Scientist: The target is the KH domain of the RNA-binding protein KhpB from Streptococcus pneumoniae, and the binder is a nanobody. Residues are numbered sequentially along each chain.

Target sequence: EQVATEVMAYVQTIIDDMDVEATLSNDYNRRSINLQIDTNEPGRIIGYHGKVLKALQLLAQNYLYNRYSRTFYVTINV

Starting nanobody: QVQLVESGGGLVQAGGSLRLSCGASGTSFKVILMGWYRQASGKQRELVASIIYSGYTKYADSVKGRFTISRDNAKNTVYLQMNSLKPEDTAVYYCKATFPERGRTYHYWGQGTQVTVSS

Every structure and every binding effect discussed here is computed; none has been measured.

Scientist: The first variant has two swaps: phenylalanine in place of Leu33 in CDR1, and lysine in place of Tyr56 in CDR2. Leu33 packs against the target's Gln12 and Thr13, and Tyr56 against its Tyr10 and Tyr63. What is the prediction?

Colleague: Strongly deleterious, so the starting design remains the parent. The model settles on no reliable pose, so there are no new contacts to read. Lysine gives up an aromatic ring that sits beside two target tyrosines, which may matter, but the pair doesn't show which swap does the harm.

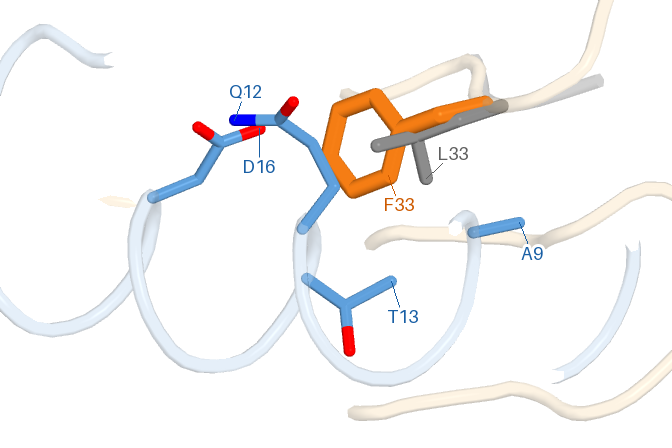
Close-up of phenylalanine in place of Leu33, laid onto the parent's pose, near the target's Ala9, Gln12, Thr13 and Asp16; the old side chain is gray, the new one orange and the target blue. In every panel, a dashed line is a polar contact in that particular model; the text counts only contacts that most of the models share.

Scientist: Next, methionine in place of Ile52 in CDR2. The isoleucine packs against the target's Ala9.

Colleague: This variant scores below the parent, which stays as it was. Met52 actually touches more of the target: Glu6, Ala9, Tyr10 and Thr13. But Ser54 loses its hydrogen bonds to Glu6 and Tyr63, and Lys58 loses its salt bridge with Asp17. The longer side chain probably costs more in neighboring polar contacts than it gains in its own.

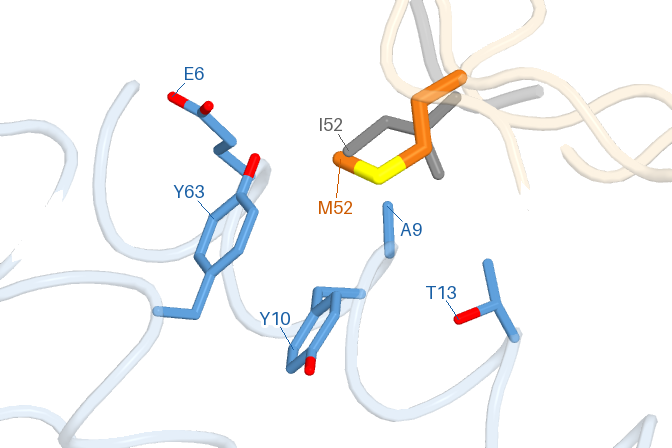
Close-up of methionine in place of Ile52, with the target's Glu6, Ala9, Tyr10, Thr13 and Tyr63.

Scientist: Now two swaps together: arginine in place of Ser54 in CDR2, and asparagine in place of Lys96 in CDR3. Ser54 hydrogen-bonds to the target's Glu6 and Tyr63, and Lys96 forms a salt bridge with its Asp16.

Colleague: Predicted binding is greatly reduced, and the parent is kept. Again the modelled pose can't be trusted. Asparagine has no charge to offer Asp16, so a lost salt bridge is a likely part of the problem, though the two swaps can't be separated.

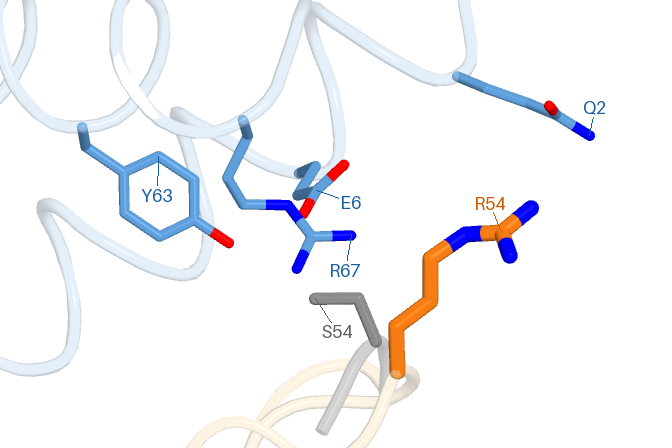
Close-up of arginine in place of Ser54, laid onto the parent's pose, with the target's Gln2, Glu6, Tyr63 and Arg67.

Scientist: What about asparagine in place of Leu33, on its own? The leucine lies against the target's Gln12 and Thr13.

Colleague: It is predicted to impair binding severely, so Leu33 stays. No dependable pose emerges. The likely reason is polarity: asparagine is smaller and polar, a poor replacement for a greasy side chain at this spot.

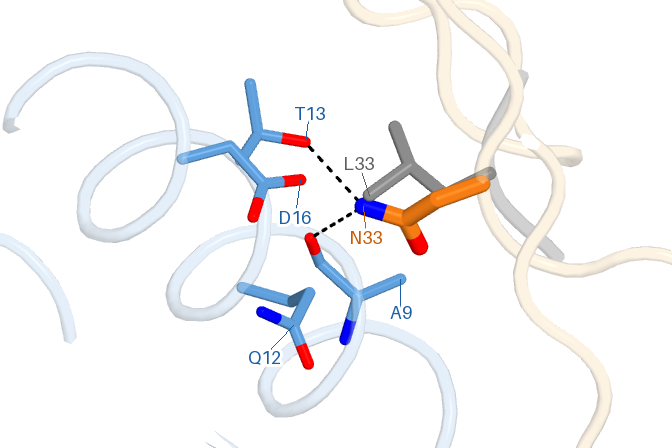
Close-up of asparagine in place of Leu33, with the target's Ala9, Gln12, Thr13 and Asp16.

Scientist: Then asparagine in place of Tyr53 in CDR2. The tyrosine only grazes the target's Gln2.

Colleague: Predicted to be neutral, and the parent is unchanged. Asn53 makes no lasting contact with the target. Elsewhere Ile52 picks up Tyr10, while Tyr56 loses its packing on Tyr63 and His107 loses a hydrogen bond to Gln12. Since the original tyrosine contributes so little contact, a small effect is unsurprising.

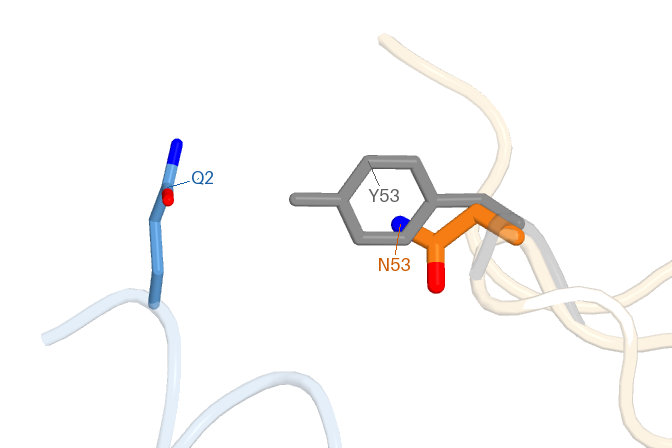
Close-up of asparagine in place of Tyr53, with the target's Gln2.

Scientist: Back to position 52, with phenylalanine in place of Ile52, the residue that sits against Ala9 of the target.

Colleague: Strongly deleterious by prediction, so isoleucine is retained. The model gives no pose worth interpreting. Phenylalanine is bulkier, and a plausible reading is that there isn't room for the ring here.

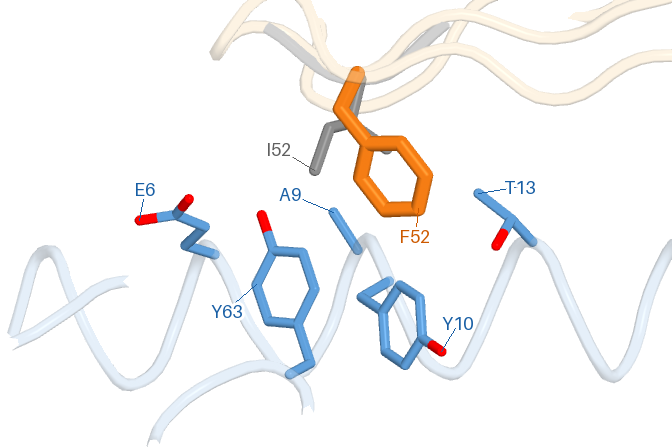
Close-up of phenylalanine in place of Ile52, laid onto the parent's pose, with the target's Glu6, Ala9, Tyr10, Thr13 and Tyr63.

Scientist: Glycine in place of Ser54? That serine holds hydrogen bonds to the target's Glu6 and Tyr63.

Colleague: The variant scores below the parent, and the serine is kept. Gly54 has only marginal contact with Glu6 and Arg67. Ile52 gains Tyr10, but His107 loses its hydrogen bond to Gln12. Glycine has no side chain with which to make the serine's hydrogen bonds, which probably explains much of the drop.

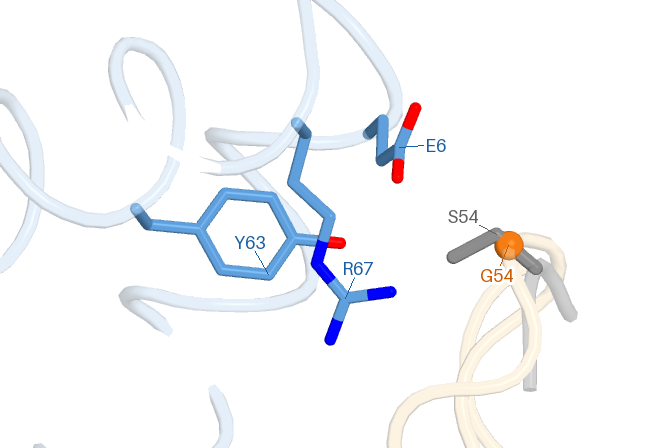
Close-up of glycine in place of Ser54, with the target's Glu6, Tyr63 and Arg67.

Scientist: Arginine in place of Lys58, also in CDR2. The lysine packs against the target's Asp17 and forms a salt bridge with it.

Colleague: Here predicted binding is improved, and Arg58 is carried forward into a new parent. The salt bridge with Asp17 remains, and the side chain now also packs against Thr13 and Ile14. Ile52 reaches Tyr10 as well, although His107 loses its hydrogen bond to Gln12. Arginine keeps the positive charge and is larger, so the wider contact is the likely benefit.

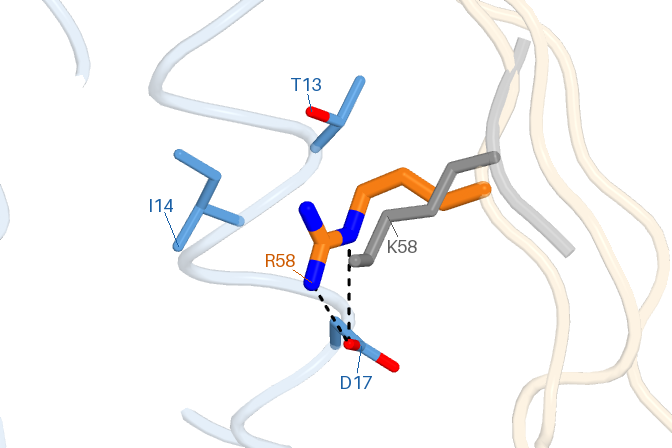
Close-up of arginine in place of Lys58, with the target's Thr13, Ile14 and Asp17.

Scientist: On that parent, two swaps: leucine in place of Ile32 in CDR1 and aspartate in place of Ser54. Ile32 touches the target's Thr5 and Ala9; Ser54 bonds to Glu6 and Tyr63.

Colleague: Predicted binding falls sharply, and neither swap is kept. The pose is too uncertain to give contacts. Aspartate would bring a negative charge close to the target's own Glu6, and repulsion is a reasonable suspicion, but leucine's share is unknown.

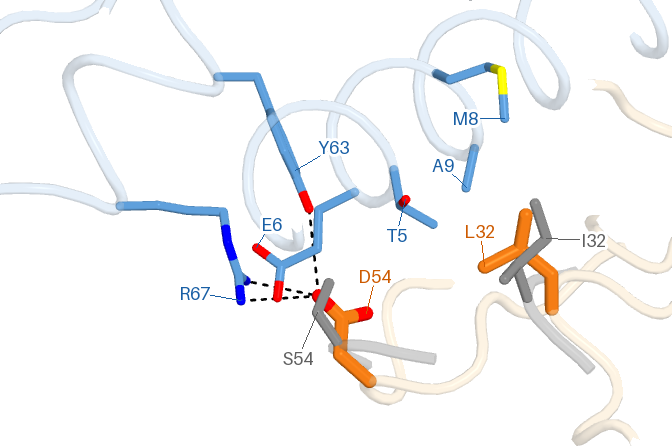
Close-up of aspartate in place of Ser54 and leucine in place of Ile32, with the target's Thr5, Glu6, Met8, Ala9, Tyr63 and Arg67.

Scientist: Another pair, this time in CDR3: valine in place of Pro100 and leucine in place of Thr105. Pro100 has slight contact with the target's Thr5 and Met8. Thr105 packs against Met8, hydrogen-bonds to Gln12 and pairs with Leu24 backbone to backbone.

Colleague: Together they are predicted to be beneficial, and both go into the new parent. Val100 touches the target as lightly as the proline did. Leu105 keeps the backbone pairing with Leu24 and packs against Met8, Gln12 and Leu24. Tyr37 gains a hydrogen bond to Asp16, and His107 gains them to Gln12 and Thr23, while Ser54 loses its bond to Tyr63. Added nonpolar contact at 105 is a likely contributor, but the credit belongs to the pair.

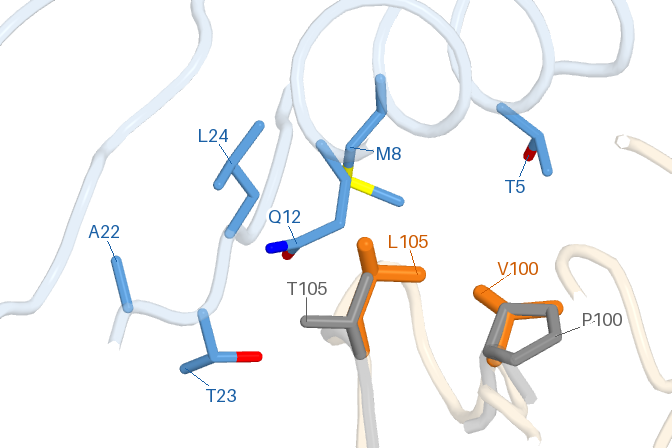
Close-up of leucine in place of Thr105 and valine in place of Pro100, with the target's Thr5, Met8, Gln12, Ala22, Thr23 and Leu24.

Scientist: Valine in place of Ile32, then. The isoleucine packs against the target's Thr5 and Ala9.

Colleague: This one scores above the parent, so Val32 is carried forward. The odd part is that it touches less: only Ala9 remains. The contacts don't account for the gain. Valine is slightly smaller and still nonpolar, so the site evidently tolerates losing a little bulk.

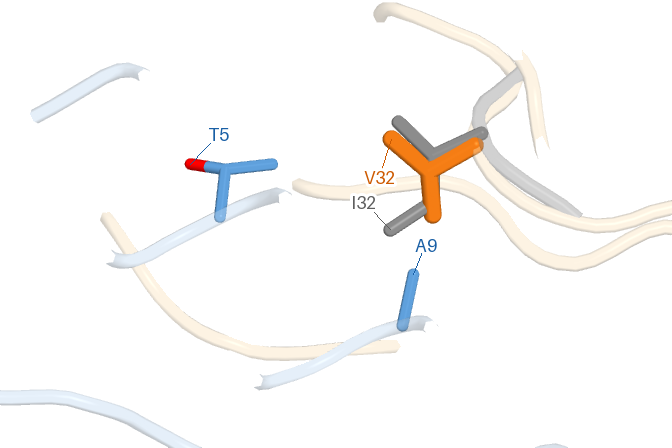
Close-up of valine in place of Ile32, with the target's Thr5 and Ala9.

Scientist: Two swaps again: threonine in place of Ser54 and arginine in place of Gly103 in CDR3. In the current parent, Ser54 hydrogen-bonds to the target's Glu6, and Gly103 pairs with Asn26 through the backbone.

Colleague: Predicted binding is unchanged, and the parent stands. Thr54 packs against Glu6 but no longer hydrogen-bonds to it. Arg103 keeps the backbone pairing, packs against Asn26 and adds a salt bridge with Asp27. Tyr37 loses its bond to Asp16. Gains and losses may simply offset each other.

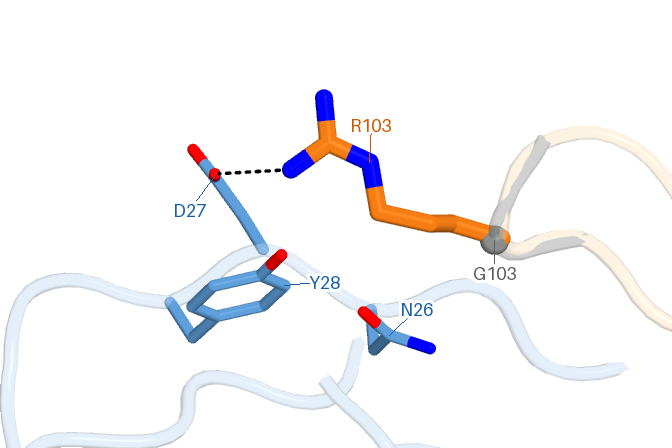
Close-up of arginine in place of Gly103, with the target's Asn26, Asp27 and Tyr28.

Scientist: Aspartate in place of Glu101, together with phenylalanine in place of Leu105? Glu101 has no steady contact with the target, while Leu105 packs against Met8, Gln12 and Leu24.

Colleague: The pair is predicted to impair binding, so both original residues stay. Asp101 also makes no steady contact. Phe105 packs against Met8, Ala9 and Gln12 but loses its packing on Leu24 and a backbone hydrogen bond to Thr23. Val32 also loses Ala9. The larger ring may fit less well than leucine, though the aspartate can't be ruled out as a factor.

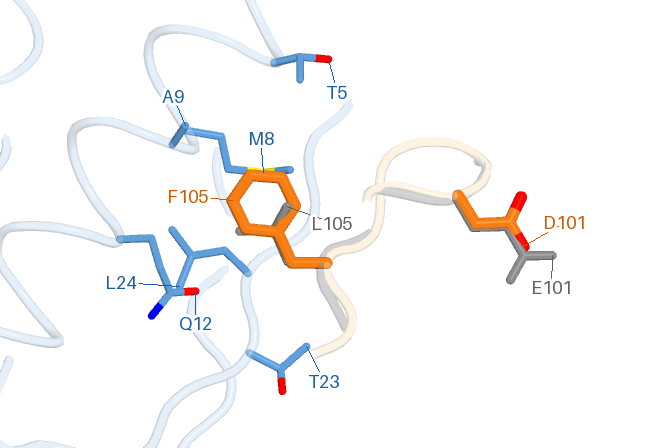
Close-up of phenylalanine in place of Leu105 and aspartate in place of Glu101, with the target's Thr5, Met8, Ala9, Gln12, Thr23 and Leu24.

Scientist: Consider arginine in place of Gly103 alone. The glycine's contact is its backbone pairing with the target's Asn26.

Colleague: Neutral by prediction, so the glycine remains in the parent. Arg103 retains the pairing, packs against Asn26 and Tyr28, and forms a salt bridge with Asp27. An extra salt bridge without a better score suggests that its benefit is offset, perhaps by the cost of ordering a long side chain.

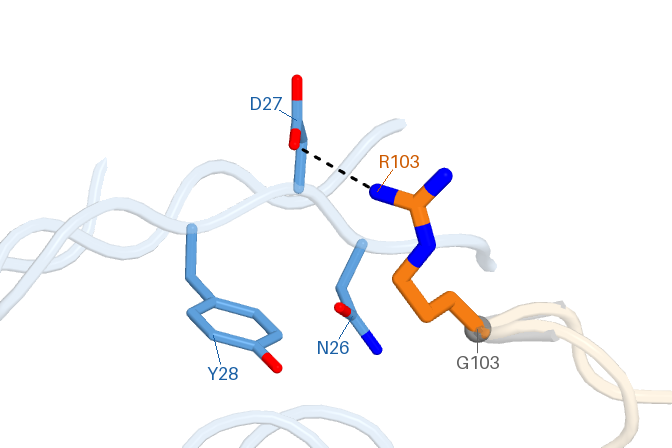
Close-up of arginine in place of Gly103 as a single swap, with the target's Asn26, Asp27 and Tyr28.

Scientist: Threonine in place of Tyr53. In this parent the tyrosine packs against the target's Glu6 and hydrogen-bonds to the backbone of Gln2 and Glu6.

Colleague: The score is about level with the parent's, and the tyrosine stays. Thr53 has no steady contact with the target. Ile52 gains Tyr10, and Arg58 gives up Ile14. The tyrosine's modelled contacts seem to add little to predicted binding.

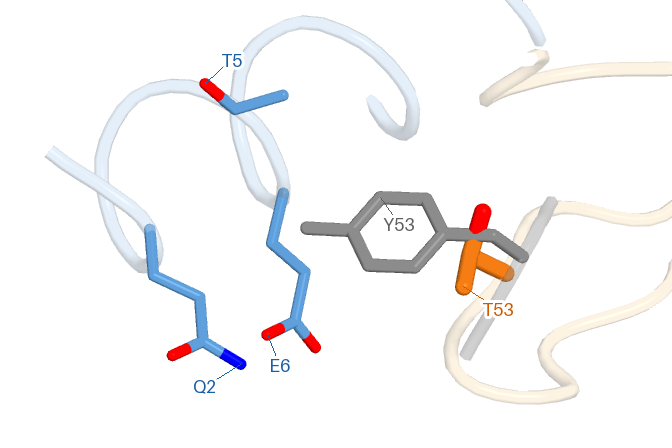
Close-up of threonine in place of Tyr53, with the target's Gln2, Thr5 and Glu6.

Scientist: Lysine in place of Tyr56, now without a second swap. The tyrosine lies against the target's Tyr10 and Tyr63.

Colleague: Strongly deleterious in the predictions, so Tyr56 is kept. Lys56 still packs against both tyrosines, and Gly103 even gains a backbone hydrogen bond to Asn26. However, Tyr53 loses its packing on Glu6, Ser54 its hydrogen bond to Glu6, and Arg58 its packing on Ile14. Losing the aromatic ring between tyrosines is the likeliest cause, though the contact list alone doesn't explain so large a drop.

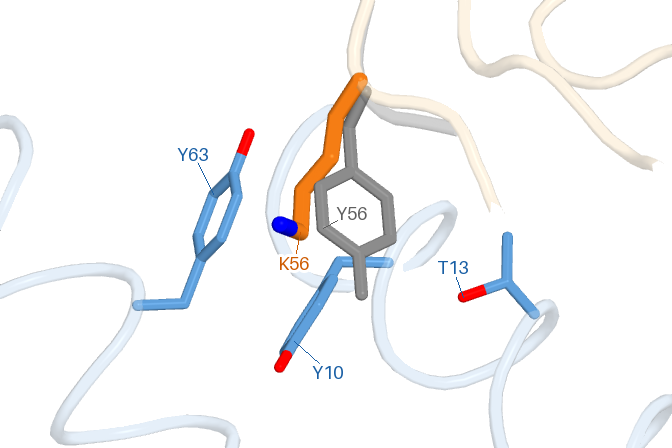
Close-up of lysine in place of Tyr56, with the target's Tyr10, Thr13 and Tyr63.

Scientist: And glutamate in place of Tyr53, which contacts the target's Gln2 and Glu6?

Colleague: No real change in predicted binding, and no change of parent. Glu53 makes no steady contact, while Ile52 gains Tyr10. A negative charge near Glu6 might be expected to hurt, but with the side chain out of contact it apparently matters little.

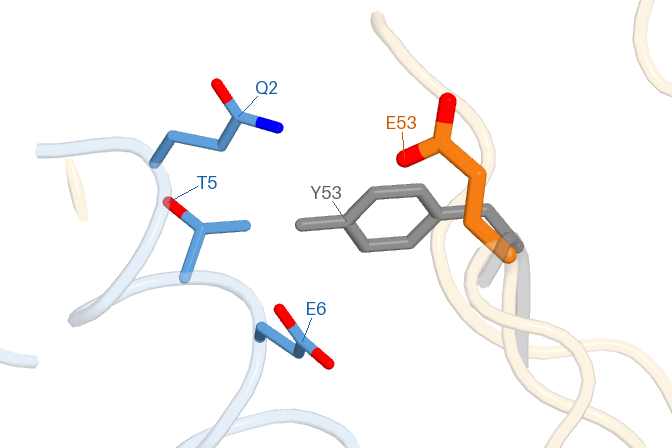
Close-up of glutamate in place of Tyr53, with the target's Gln2, Thr5 and Glu6.

Scientist: Asparagine in place of Leu33 once more, this time on the current parent. Leu33 still packs against the target's Gln12 and Thr13.

Colleague: Predicted binding is again greatly reduced, and the leucine stays. Now there are contacts to read: Asn33 packs against Ala9 and hydrogen-bonds to its backbone, but the packing on Gln12 and Thr13 is gone, as is Tyr37's bond to Asp16. One new hydrogen bond probably can't repay the lost nonpolar packing.

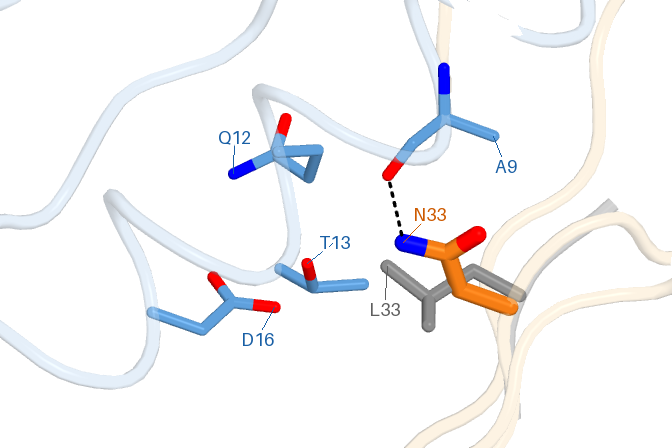
Close-up of asparagine in place of Leu33 on the current parent, with the target's Ala9, Gln12, Thr13 and Asp16.

Scientist: Asparagine in place of His107 in CDR3? The histidine packs against the target's Gln12 and hydrogen-bonds to Gln12, Thr23 and the backbone of Ala22.

Colleague: It scores far below the parent, so His107 is retained. Asn107 keeps only the bond to the backbone of Ala22. Arg58 loses its packing on Ile14 and Asp17, and Leu105 its backbone bond to Thr23. Asparagine is smaller, and probably can't cover the histidine's several contacts.

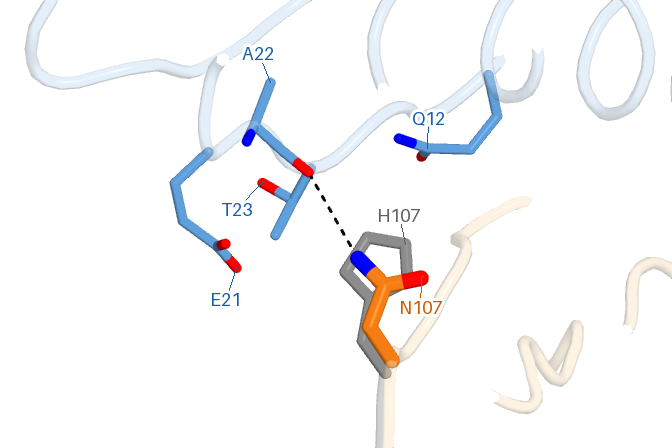
Close-up of asparagine in place of His107, with the target's Gln12, Glu21, Ala22 and Thr23.

Scientist: Which design does that leave as the best?

Colleague: The parent carrying Val32, Arg58, Val100 and Leu105, which is predicted to bind far better than the start.

Final design: QVQLVESGGGLVQAGGSLRLSCGASGTSFKVVLMGWYRQASGKQRELVASIIYSGYTRYADSVKGRFTISRDNAKNTVYLQMNSLKPEDTAVYYCKATFVERGRLYHYWGQGTQVTVSS

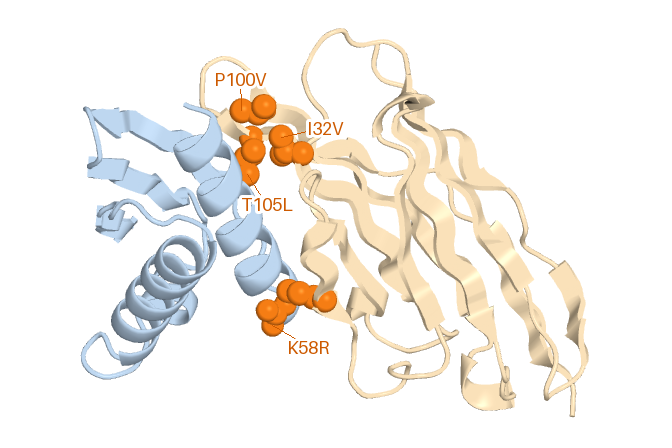
The whole final complex, with the target in pale blue, the binder in pale orange and the side chains that differ from the start as orange spheres.

Scientist: So what does this target want from a binder?

Colleague: The predictions favor a nonpolar core flanked by positive charge. Leu33 should stay nonpolar, since asparagine fails there on both parents. Position 52 wants isoleucine, not the longer methionine or bulkier phenylalanine. Valine is favored at 32, and leucine at 105 alongside valine at 100, though those last two were only tested together.

Scientist: And the polar and charged positions?

Colleague: Arg58 suits the target's acidic Asp17 better than lysine does. Lys96 and Arg104 form salt bridges with Asp16 and Asp38; keeping them is sensible, but Lys96 was changed only alongside Ser54, and Arg104 never. Tyr56 should remain aromatic beside Tyr10 and Tyr63, and His107 should keep its hydrogen bonds around Gln12 and Thr23. At 54, serine is favored over glycine, and threonine looks tolerated. Arginine and aspartate there appear only in failing pairs, so they remain doubtful.

Scientist: Where is there freedom?

Colleague: At 53, where asparagine, threonine and glutamate all come out neutral, and at 103, where glycine and arginine score alike. What the predictions warn against is polarity at 33, extra bulk at 52, and loss of the ring at 56 or of the histidine at 107. They also caution against counting contacts: Met52 gains some and scores worse, while Val32 loses one and scores better.